# Fitting a minibinder to a Streptomyces helix-turn-helix domain

A small helical domain poses an awkward chemical problem: its surface mixes greasy side chains with charged and polar groups, and a binder must cover the former without stranding the latter away from water. Our target is a helix-turn-helix domain-containing protein from Streptomyces, and our binder is a 94-residue minibinder. Everything said here about structure and binding comes from computed predictions, not measurements.

Target sequence: MHDRDPQQARRAARPSPPTPAETLGRRIAALRGEARLSQEKVFLEADIPRATYQRIEMGRADVRYSQLIRIAAVLRCHVRDLLP

Starting binder: SSLSSAELFELLRRAFDADPSAFQNEAFDALLEIQPRARATGLDADPEARAEFEAVVDAYFRFLAYVDKHGGGSPEARRMAESLARDVVELDAQ

Structure prediction before any mutation:
């Protein structure tokens, strides 16, 4: 019996805890959802290339401060609100 | 986070030595963990504690703005990162 407990299987295949970049991306996506905005609306208005923006929300890109400022402006929040 | 103050400082220091982006991510993660804990213990109702947390968040974003404009390789970027690391550790210890 080699899936003898779910914890062992989860340890072998379980997702790692979210990275800080993933947490930031999820926070951005949540605030965007609260504002009822599409990703396209945000990346066009923030002047961020689509692929770059998608990577930011997925937590797969290092985000620059200038990008955070522009995203926050579109979401009508302060950049500090990106901390939950 | 259950890191001790010394462990957290070492993590932040090592992250900056590796690369400013790593430091940015680790400091952000620490702040994300501090805020809900302060709510759970009622510390967020203390105006001085809230002001102190907000000041460290402001310093964090000032550091990001500095690195975005000037890069992370200067002695000033290092001084800002070291100061911020101490502030984050002090917040975490509350």

Each design is built on and compared with the template, meaning the best design so far. Edits always refer to the binder.

## 1. Leu11Lys/Gln35Arg/Asp68Glu

Q: The starting binder has no dependable placement on the target, and so no contacts to read. What comes of Leu11Lys/Gln35Arg/Asp68Glu, one edit in each helix?

A: A predicted gain, and this becomes the template. Glu68 lies against target Arg64 and Tyr65, hydrogen-bonding to Ser66 and to the backbone of Tyr65 and Ser66. Arg35 grazes target Leu83 and Pro84, while Lys11 makes no lasting contact. Glutamate's extra reach may matter, but the edits share the credit.

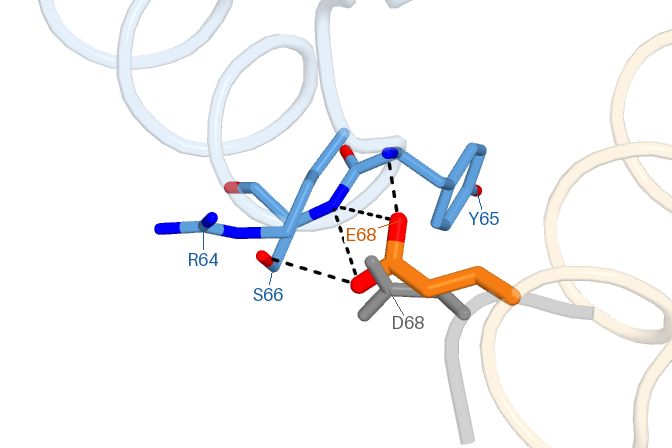
Asp68Glu beside target Arg64, Tyr65 and Ser66, with the old side chain gray, the new one orange and target residues blue. Only one of the repeated predictions is pictured each time, with dashes for its possible hydrogen bonds; the text counts only contacts that most of the models share.

## 2. Ala22Glu/Phe28Arg/Tyr60His

Q: Phe28, in helix 2, rests on target Pro20 and Leu83, while Ala22 and Tyr60 have no regular partner. How does Ala22Glu/Phe28Arg/Tyr60His fare?

A: It is a much poorer predicted binder, with no reliable placement. Putting a charge on a nonpolar patch is one suspect, though any of the edits could contribute.

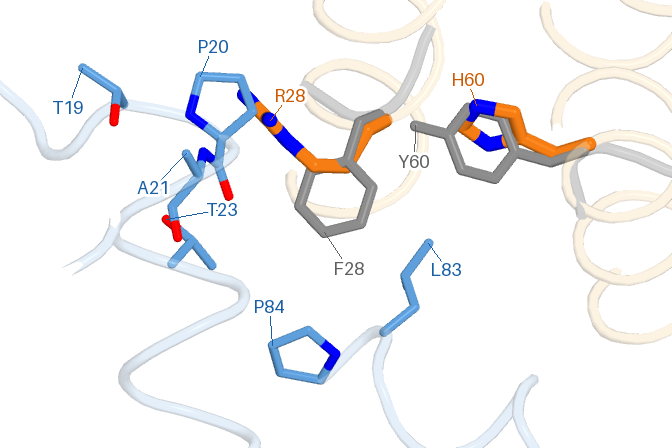
Phe28Arg and Tyr60His overlaid on the template's pose, with target Pro20 and Leu83.

## 3. Phe28Arg

Q: What does Phe28Arg do alone, replacing the ring that covers target Pro20 and Leu83?

A: The result is a predicted loss, and the docking becomes uncertain. Proline and leucine offer a hydrocarbon surface, which probably suits a phenyl ring better than a charged group that needs water or polar partners.

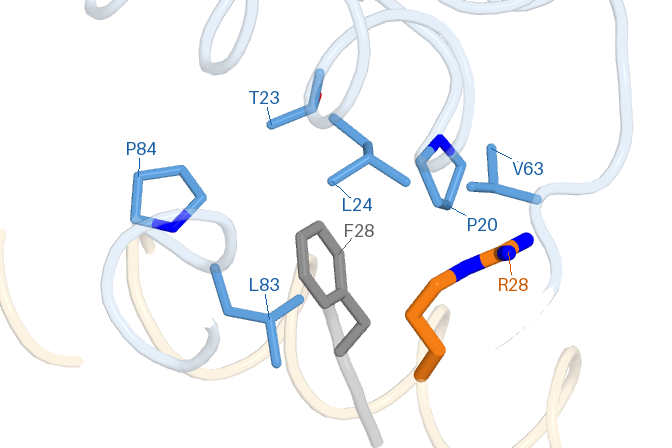
Phe28Arg near target Pro20, Leu24 and Leu83.

## 4. Leu64Val

Q: Leu64, in helix 3, leans on target Tyr65. What follows from Leu64Val?

A: We get a large predicted loss and no settled complex. Valine is shorter and branches close to the backbone, so it may fall short of the tyrosine ring while also suiting the helix less well.

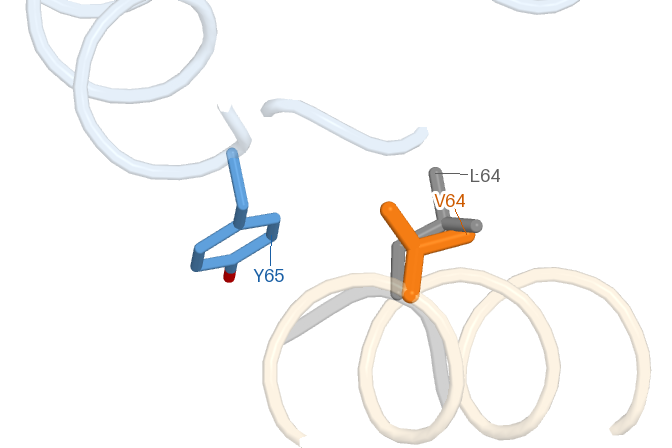
Leu64Val overlaid on the template's pose beside target Tyr65.

## 5. Ala6Glu/Phe28Arg/Leu64Val

Q: Ala6, in helix 1, has no stable target contact; Phe28 meets target Pro20 and Leu83, and Leu64 meets Tyr65. What about Ala6Glu/Phe28Arg/Leu64Val?

A: This is expected to be a far weaker binder, and its position is unresolved. Phe28Arg and Leu64Val each cost something alone, so Glu6 need not be at fault.

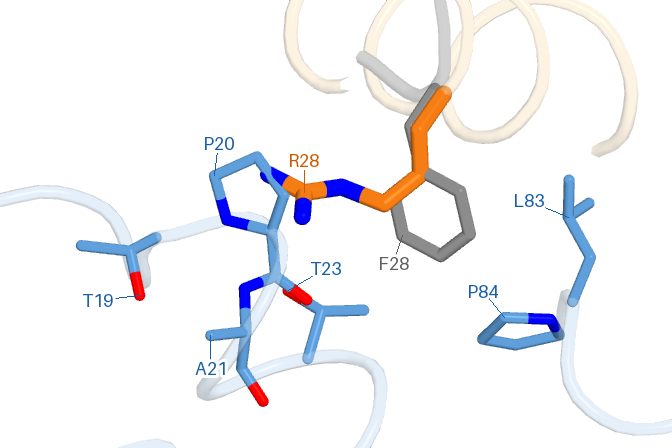
Phe28Arg overlaid on the template's pose near target Pro20 and Leu83.

## 6. Asp29Asn/Glu54Asn/Glu68Asp

Q: Asp29 brushes target Pro20, Glu54 brushes Arg80, and Glu68 hydrogen-bonds at Tyr65 and Ser66. What happens with Asp29Asn/Glu54Asn/Glu68Asp?

A: It is a poorer predicted binder, lacking a trustworthy pose. Aspartate keeps the charge at 68 but may not reach the target backbone; the two neutralized acids could also matter.

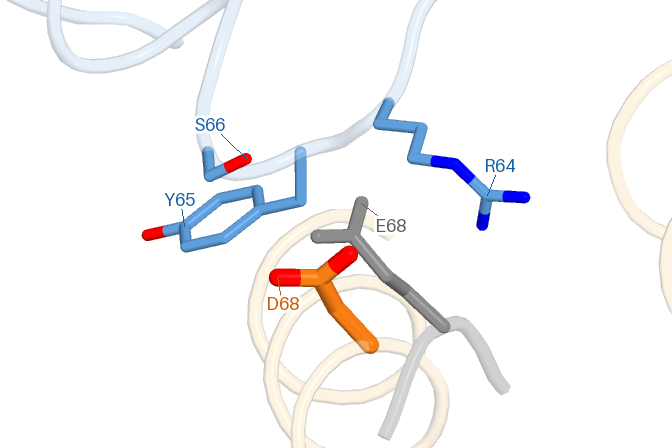
Glu68Asp beside target Arg64, Tyr65 and Ser66.

## 7. Ala18Arg/Phe28Arg/Leu64Val

Q: Ala18, in helix 1, makes no persistent contact, whereas Phe28 covers target Pro20 and Leu83 and Leu64 touches Tyr65. Where does Ala18Arg/Phe28Arg/Leu64Val lead?

A: To a large predicted loss, without a clear binding arrangement. As in design 5, the two altered hydrophobic contacts are a sufficient likely cause, and Arg18's own effect is unknown.

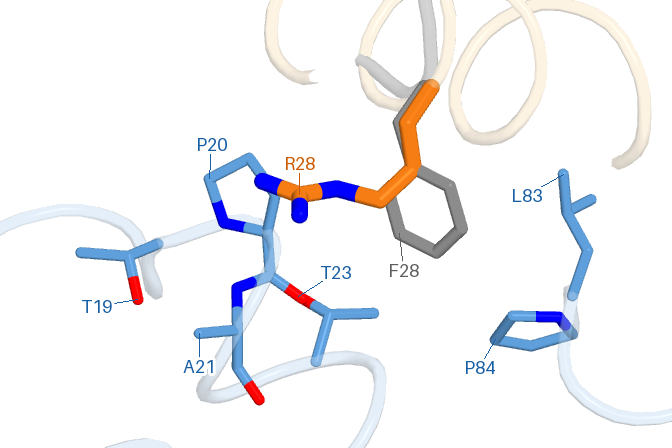
Phe28Arg overlaid on the template's pose, with target Pro20, Thr23 and Leu83.

## 8. Asp29Ser/Asp58Lys/Glu68Ala

Q: Asp29 skims target Pro20, Asp58 forms a salt bridge with Arg80, and Glu68 bonds to Tyr65 and Ser66. How does Asp29Ser/Asp58Lys/Glu68Ala compare?

A: It is a far poorer predicted binder that finds no convincing fit. Lys58 would set a positive charge against target Arg80, and alanine's side chain cannot accept hydrogen bonds. Either could be costly.

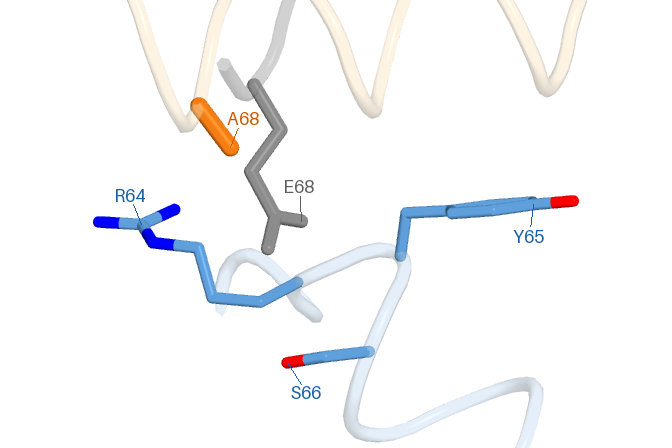
Glu68Ala beside target Arg64, Tyr65 and Ser66.

## 9. Tyr60His

Q: Tyr60 sits in helix 3 with no consistent target contact. What is the effect of Tyr60His alone?

A: The predicted loss is large, and the placement is no longer dependable. Target contacts do not explain this. Tyrosine may support the binder's own fold, and this edit could account for much of design 2's result.

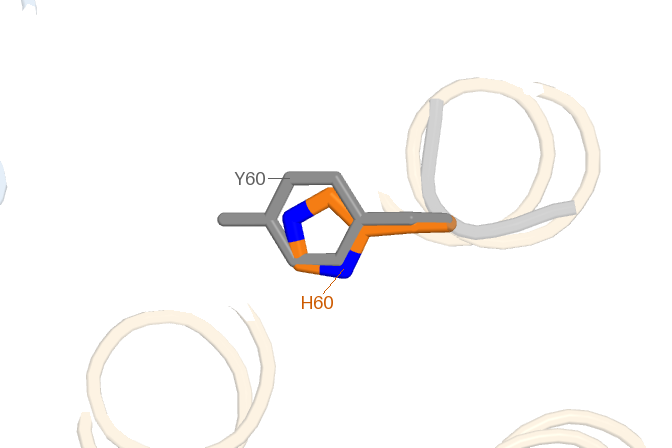
Tyr60His overlaid on the template's pose, with no target residue close enough to draw.

## 10. Phe53Leu/Phe61Tyr/Glu68Tyr

Q: Phe53 just reaches target Leu83, Phe61 nestles against Tyr65, Val79 and Arg80, and Glu68 bonds at Tyr65 and Ser66. What does Phe53Leu/Phe61Tyr/Glu68Tyr bring?

A: A predicted loss, with the pose in doubt. The added hydroxyl at 61 may crowd a snug spot, and Tyr68 gives up the carboxylate, but these effects cannot be separated.

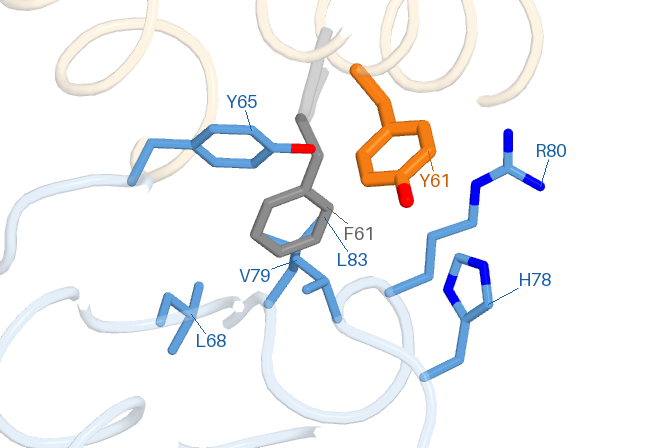
Phe61Tyr among target Tyr65, Val79, Arg80 and Leu83.

## 11. Arg35His

Q: Arg35, in helix 2, lightly touches target Leu83 and Pro84. What comes of Arg35His?

A: It is expected to be a weaker binder, with no assured placement. Such faint contacts explain little. Pro84 ends the target chain shown, so a long cation might be attracted to its terminal carboxylate, but that is conjecture.

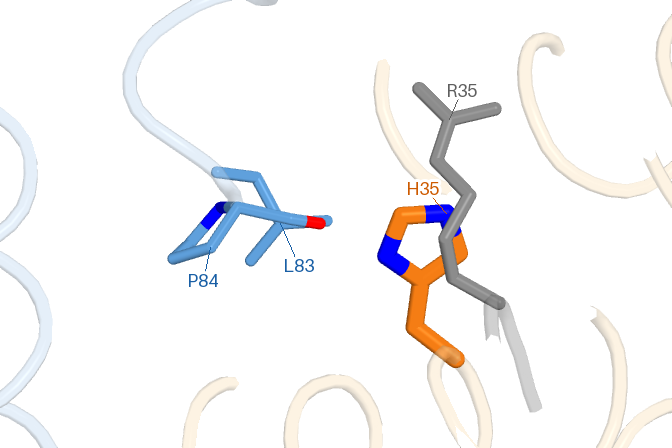
Arg35His beside target Leu83 and Pro84.

## 12. Asp58Asn/Phe61Leu/Glu68Arg

Q: Asp58 pairs with target Arg80, Phe61 contacts Tyr65, Val79 and Arg80, and Glu68 lies by Arg64, Tyr65 and Ser66. How does Asp58Asn/Phe61Leu/Glu68Arg do?

A: This is a much poorer predicted binder, and no firm pose emerges. Neutralizing a salt bridge, shrinking a hydrophobic side chain and placing arginine beside target Arg64 are all plausible causes.

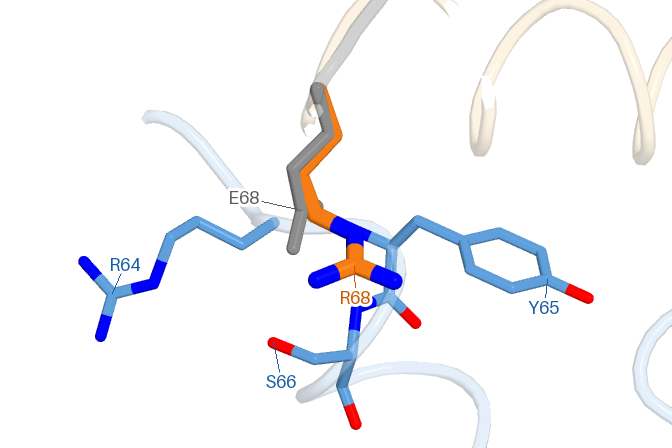
Glu68Arg overlaid on the template's pose beside target Arg64, Tyr65 and Ser66.

## 13. Asn25Trp

Q: Asn25, in helix 2, rests against target Pro20. What happens with Asn25Trp?

A: The predicted gain is large, and this becomes the template. Trp25 spreads over target Pro20, Ala21, Leu24 and Val63 and hydrogen-bonds to Asp62. Indole likely suits this spot because it combines a broad nonpolar face with an NH donor. Binder Ser21 now also bonds to target Asp62, and Leu32 meets Pro20, although Glu68 no longer presses against Tyr65.

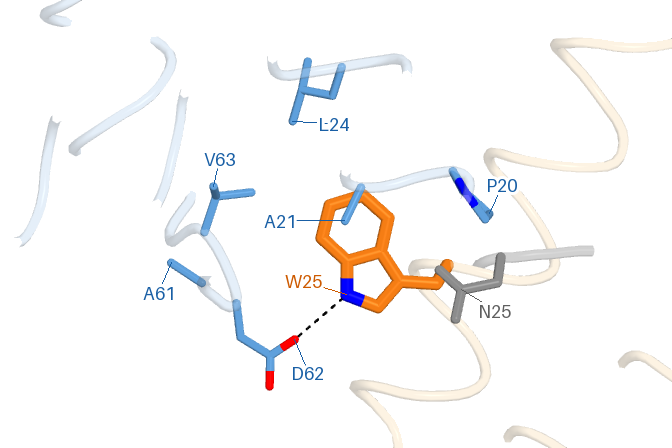
Asn25Trp among target Pro20, Ala21, Leu24, Asp62 and Val63.

## 14. Glu68Met

Q: In this template, Glu68 forms a salt bridge with target Arg64 and hydrogen-bonds to Ser66 and the Tyr65 and Ser66 backbone. What does Glu68Met do?

A: It is expected to be a much weaker binder. Met68 lies against target Tyr65 and Ser66 without those polar bonds. Farther away, Trp25 loses its bond to target Asp62 and Leu32 leaves Pro20. Similar length is apparently insufficient: the carboxylate seems to steady the wider interface.

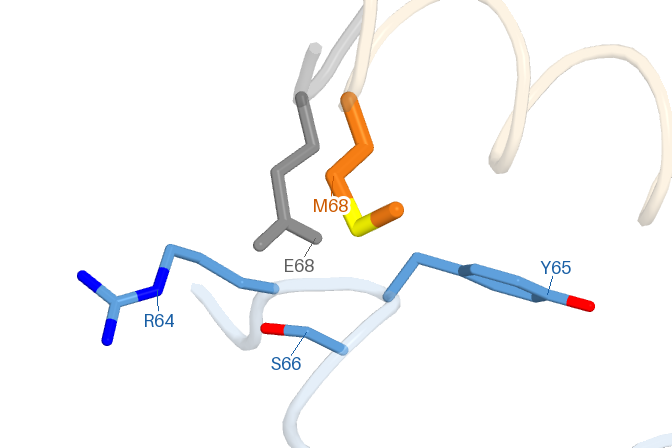
Glu68Met beside target Arg64, Tyr65 and Ser66.

## 15. Gln24Leu/Phe53Tyr/Glu68Leu

Q: Binder Gln24 grazes target Val63, Phe53 sits on Leu83, and Glu68 bonds with Arg64, Tyr65 and Ser66. What of Gln24Leu/Phe53Tyr/Glu68Leu?

A: A large predicted loss follows, leaving the docking uncertain. Leucine, like methionine, cannot replace glutamate's polar bonds, which may be reason enough; the other edits are not tested alone.

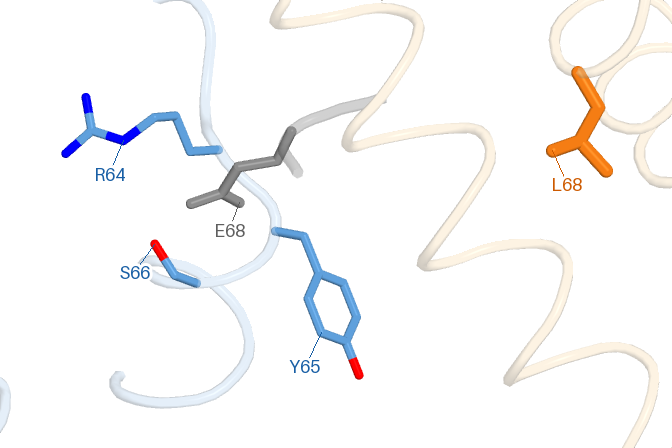
Glu68Leu overlaid on the template's pose beside target Arg64, Tyr65 and Ser66.

## 16. Arg39Tyr

Q: Arg39, in helix 2, makes only glancing contact with target Pro84. How does Arg39Tyr fare?

A: It is a far poorer predicted binder and docks differently, with Tyr39 hydrogen-bonding to target Tyr65 and lying against His78. These contacts belong to another arrangement, so they do not simply add to the existing interface. Arginine's slight contact does not explain the shift.

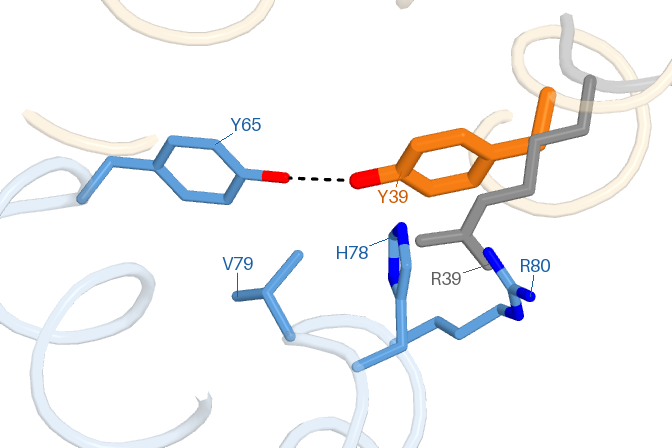
Arg39Tyr with target Tyr65, His78, Val79 and Arg80.

## 17. Trp25Phe/Phe28Leu/Leu31Asn

Q: Trp25 covers the patch around target Pro20 and bonds to Asp62, Phe28 touches Pro20, Leu24 and Leu83, and Leu31 touches Leu83. What results from Trp25Phe/Phe28Leu/Leu31Asn?

A: We see a large predicted loss and no reliable complex. Phe25 lacks the indole NH, Leu28 offers less surface, and Asn31 is polar, so together they probably erode helix 2's hold.

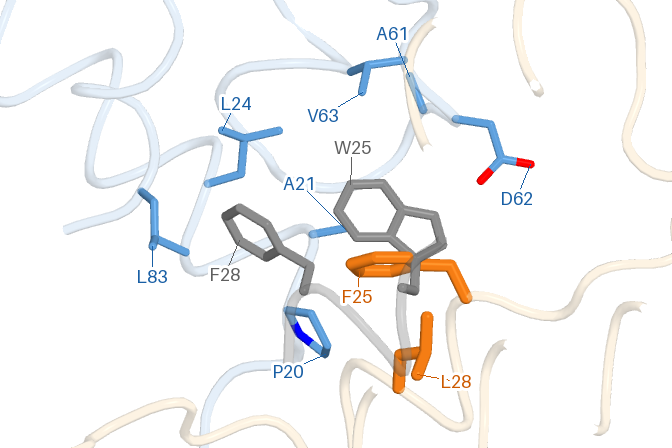
Trp25Phe and Phe28Leu overlaid on the template's pose near target Pro20, Leu24, Asp62 and Leu83.

## 18. Trp25Asn/Phe28Ile/Arg39Gln

Q: Trp25 and Phe28 share target Pro20 and Leu24, while Arg39 skims Pro84. What does Trp25Asn/Phe28Ile/Arg39Gln yield?

A: The design is expected to be a far weaker binder, with its placement unresolved. Asn25 undoes the edit of design 13, a likely major cost, though Ile28 and Gln39 may add to it.

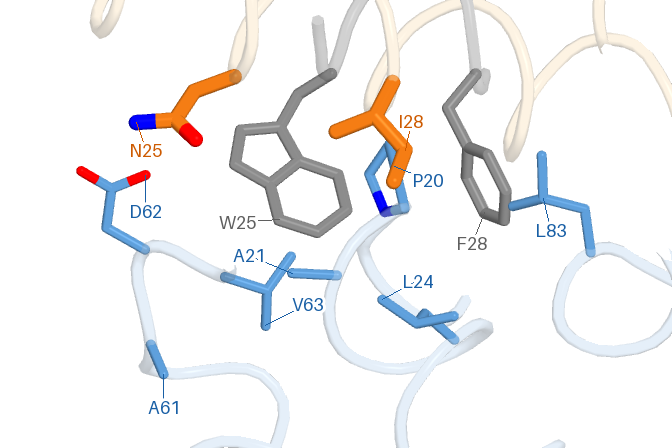
Trp25Asn and Phe28Ile near target Pro20, Leu24, Asp62 and Leu83.

## 19. Glu68Val

Q: Glu68 pairs with target Arg64 and hydrogen-bonds at Tyr65 and Ser66. What is the effect of Glu68Val?

A: The outcome is a large predicted loss. Val68 merely rests on target Tyr65. As with methionine, nonpolar contact seems a poor trade for a carboxylate that serves both an arginine and the nearby backbone.

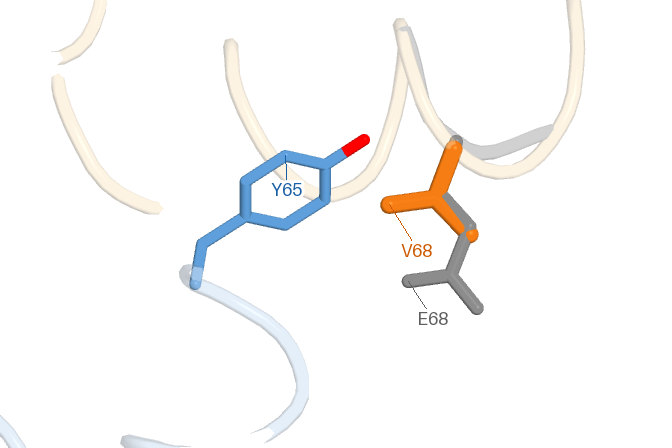
Glu68Val beside target Tyr65.

## What this target wants

The best design overall is design 13, which carries Leu11Lys/Asn25Trp/Gln35Arg/Asp68Glu. It is a far better predicted binder than the start, with a confidently modelled interface.

Final binder: SSLSSAELFEKLRRAFDADPSAFQWEAFDALLEIRPRARATGLDADPEARAEFEAVVDAYFRFLAYVEKHGGGSPEARRMAESLARDVVELDAQ

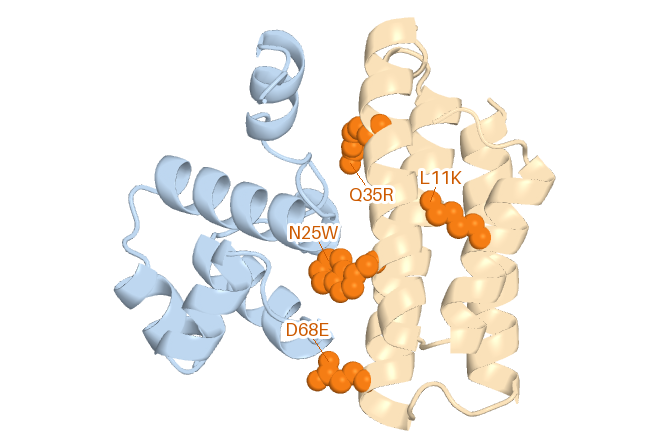
The final complex, with the target pale blue, the binder pale orange and side chains that differ from the start as orange spheres.

On helix 2, the predictions favor large hydrophobic side chains. Trp25 covers target Pro20, Ala21, Leu24 and Val63 and, with binder Ser21, hydrogen-bonds to target Asp62. Phe28, Leu31 and Leu32 extend that cover to target Leu83.

On helix 3, they favor nonpolar packing joined to well-placed acids. Phe53 and Val57 meet target Leu83, while Phe61, Leu64 and Ala65 gather around target Tyr65. Asp58 pairs with target Arg80, and Glu68 engages Arg64 and the Tyr65 and Ser66 backbone. Single edits support the choices at 25, 28, 64 and 68; the rest of this interface is inferred from contacts or combined edits.

The predictions argue against arginine at 28, valine at 64 and nonpolar replacements for Glu68. They also favor keeping Arg35, Arg39 and Tyr60, each costly to replace in the edits tried despite little or no contact with the target.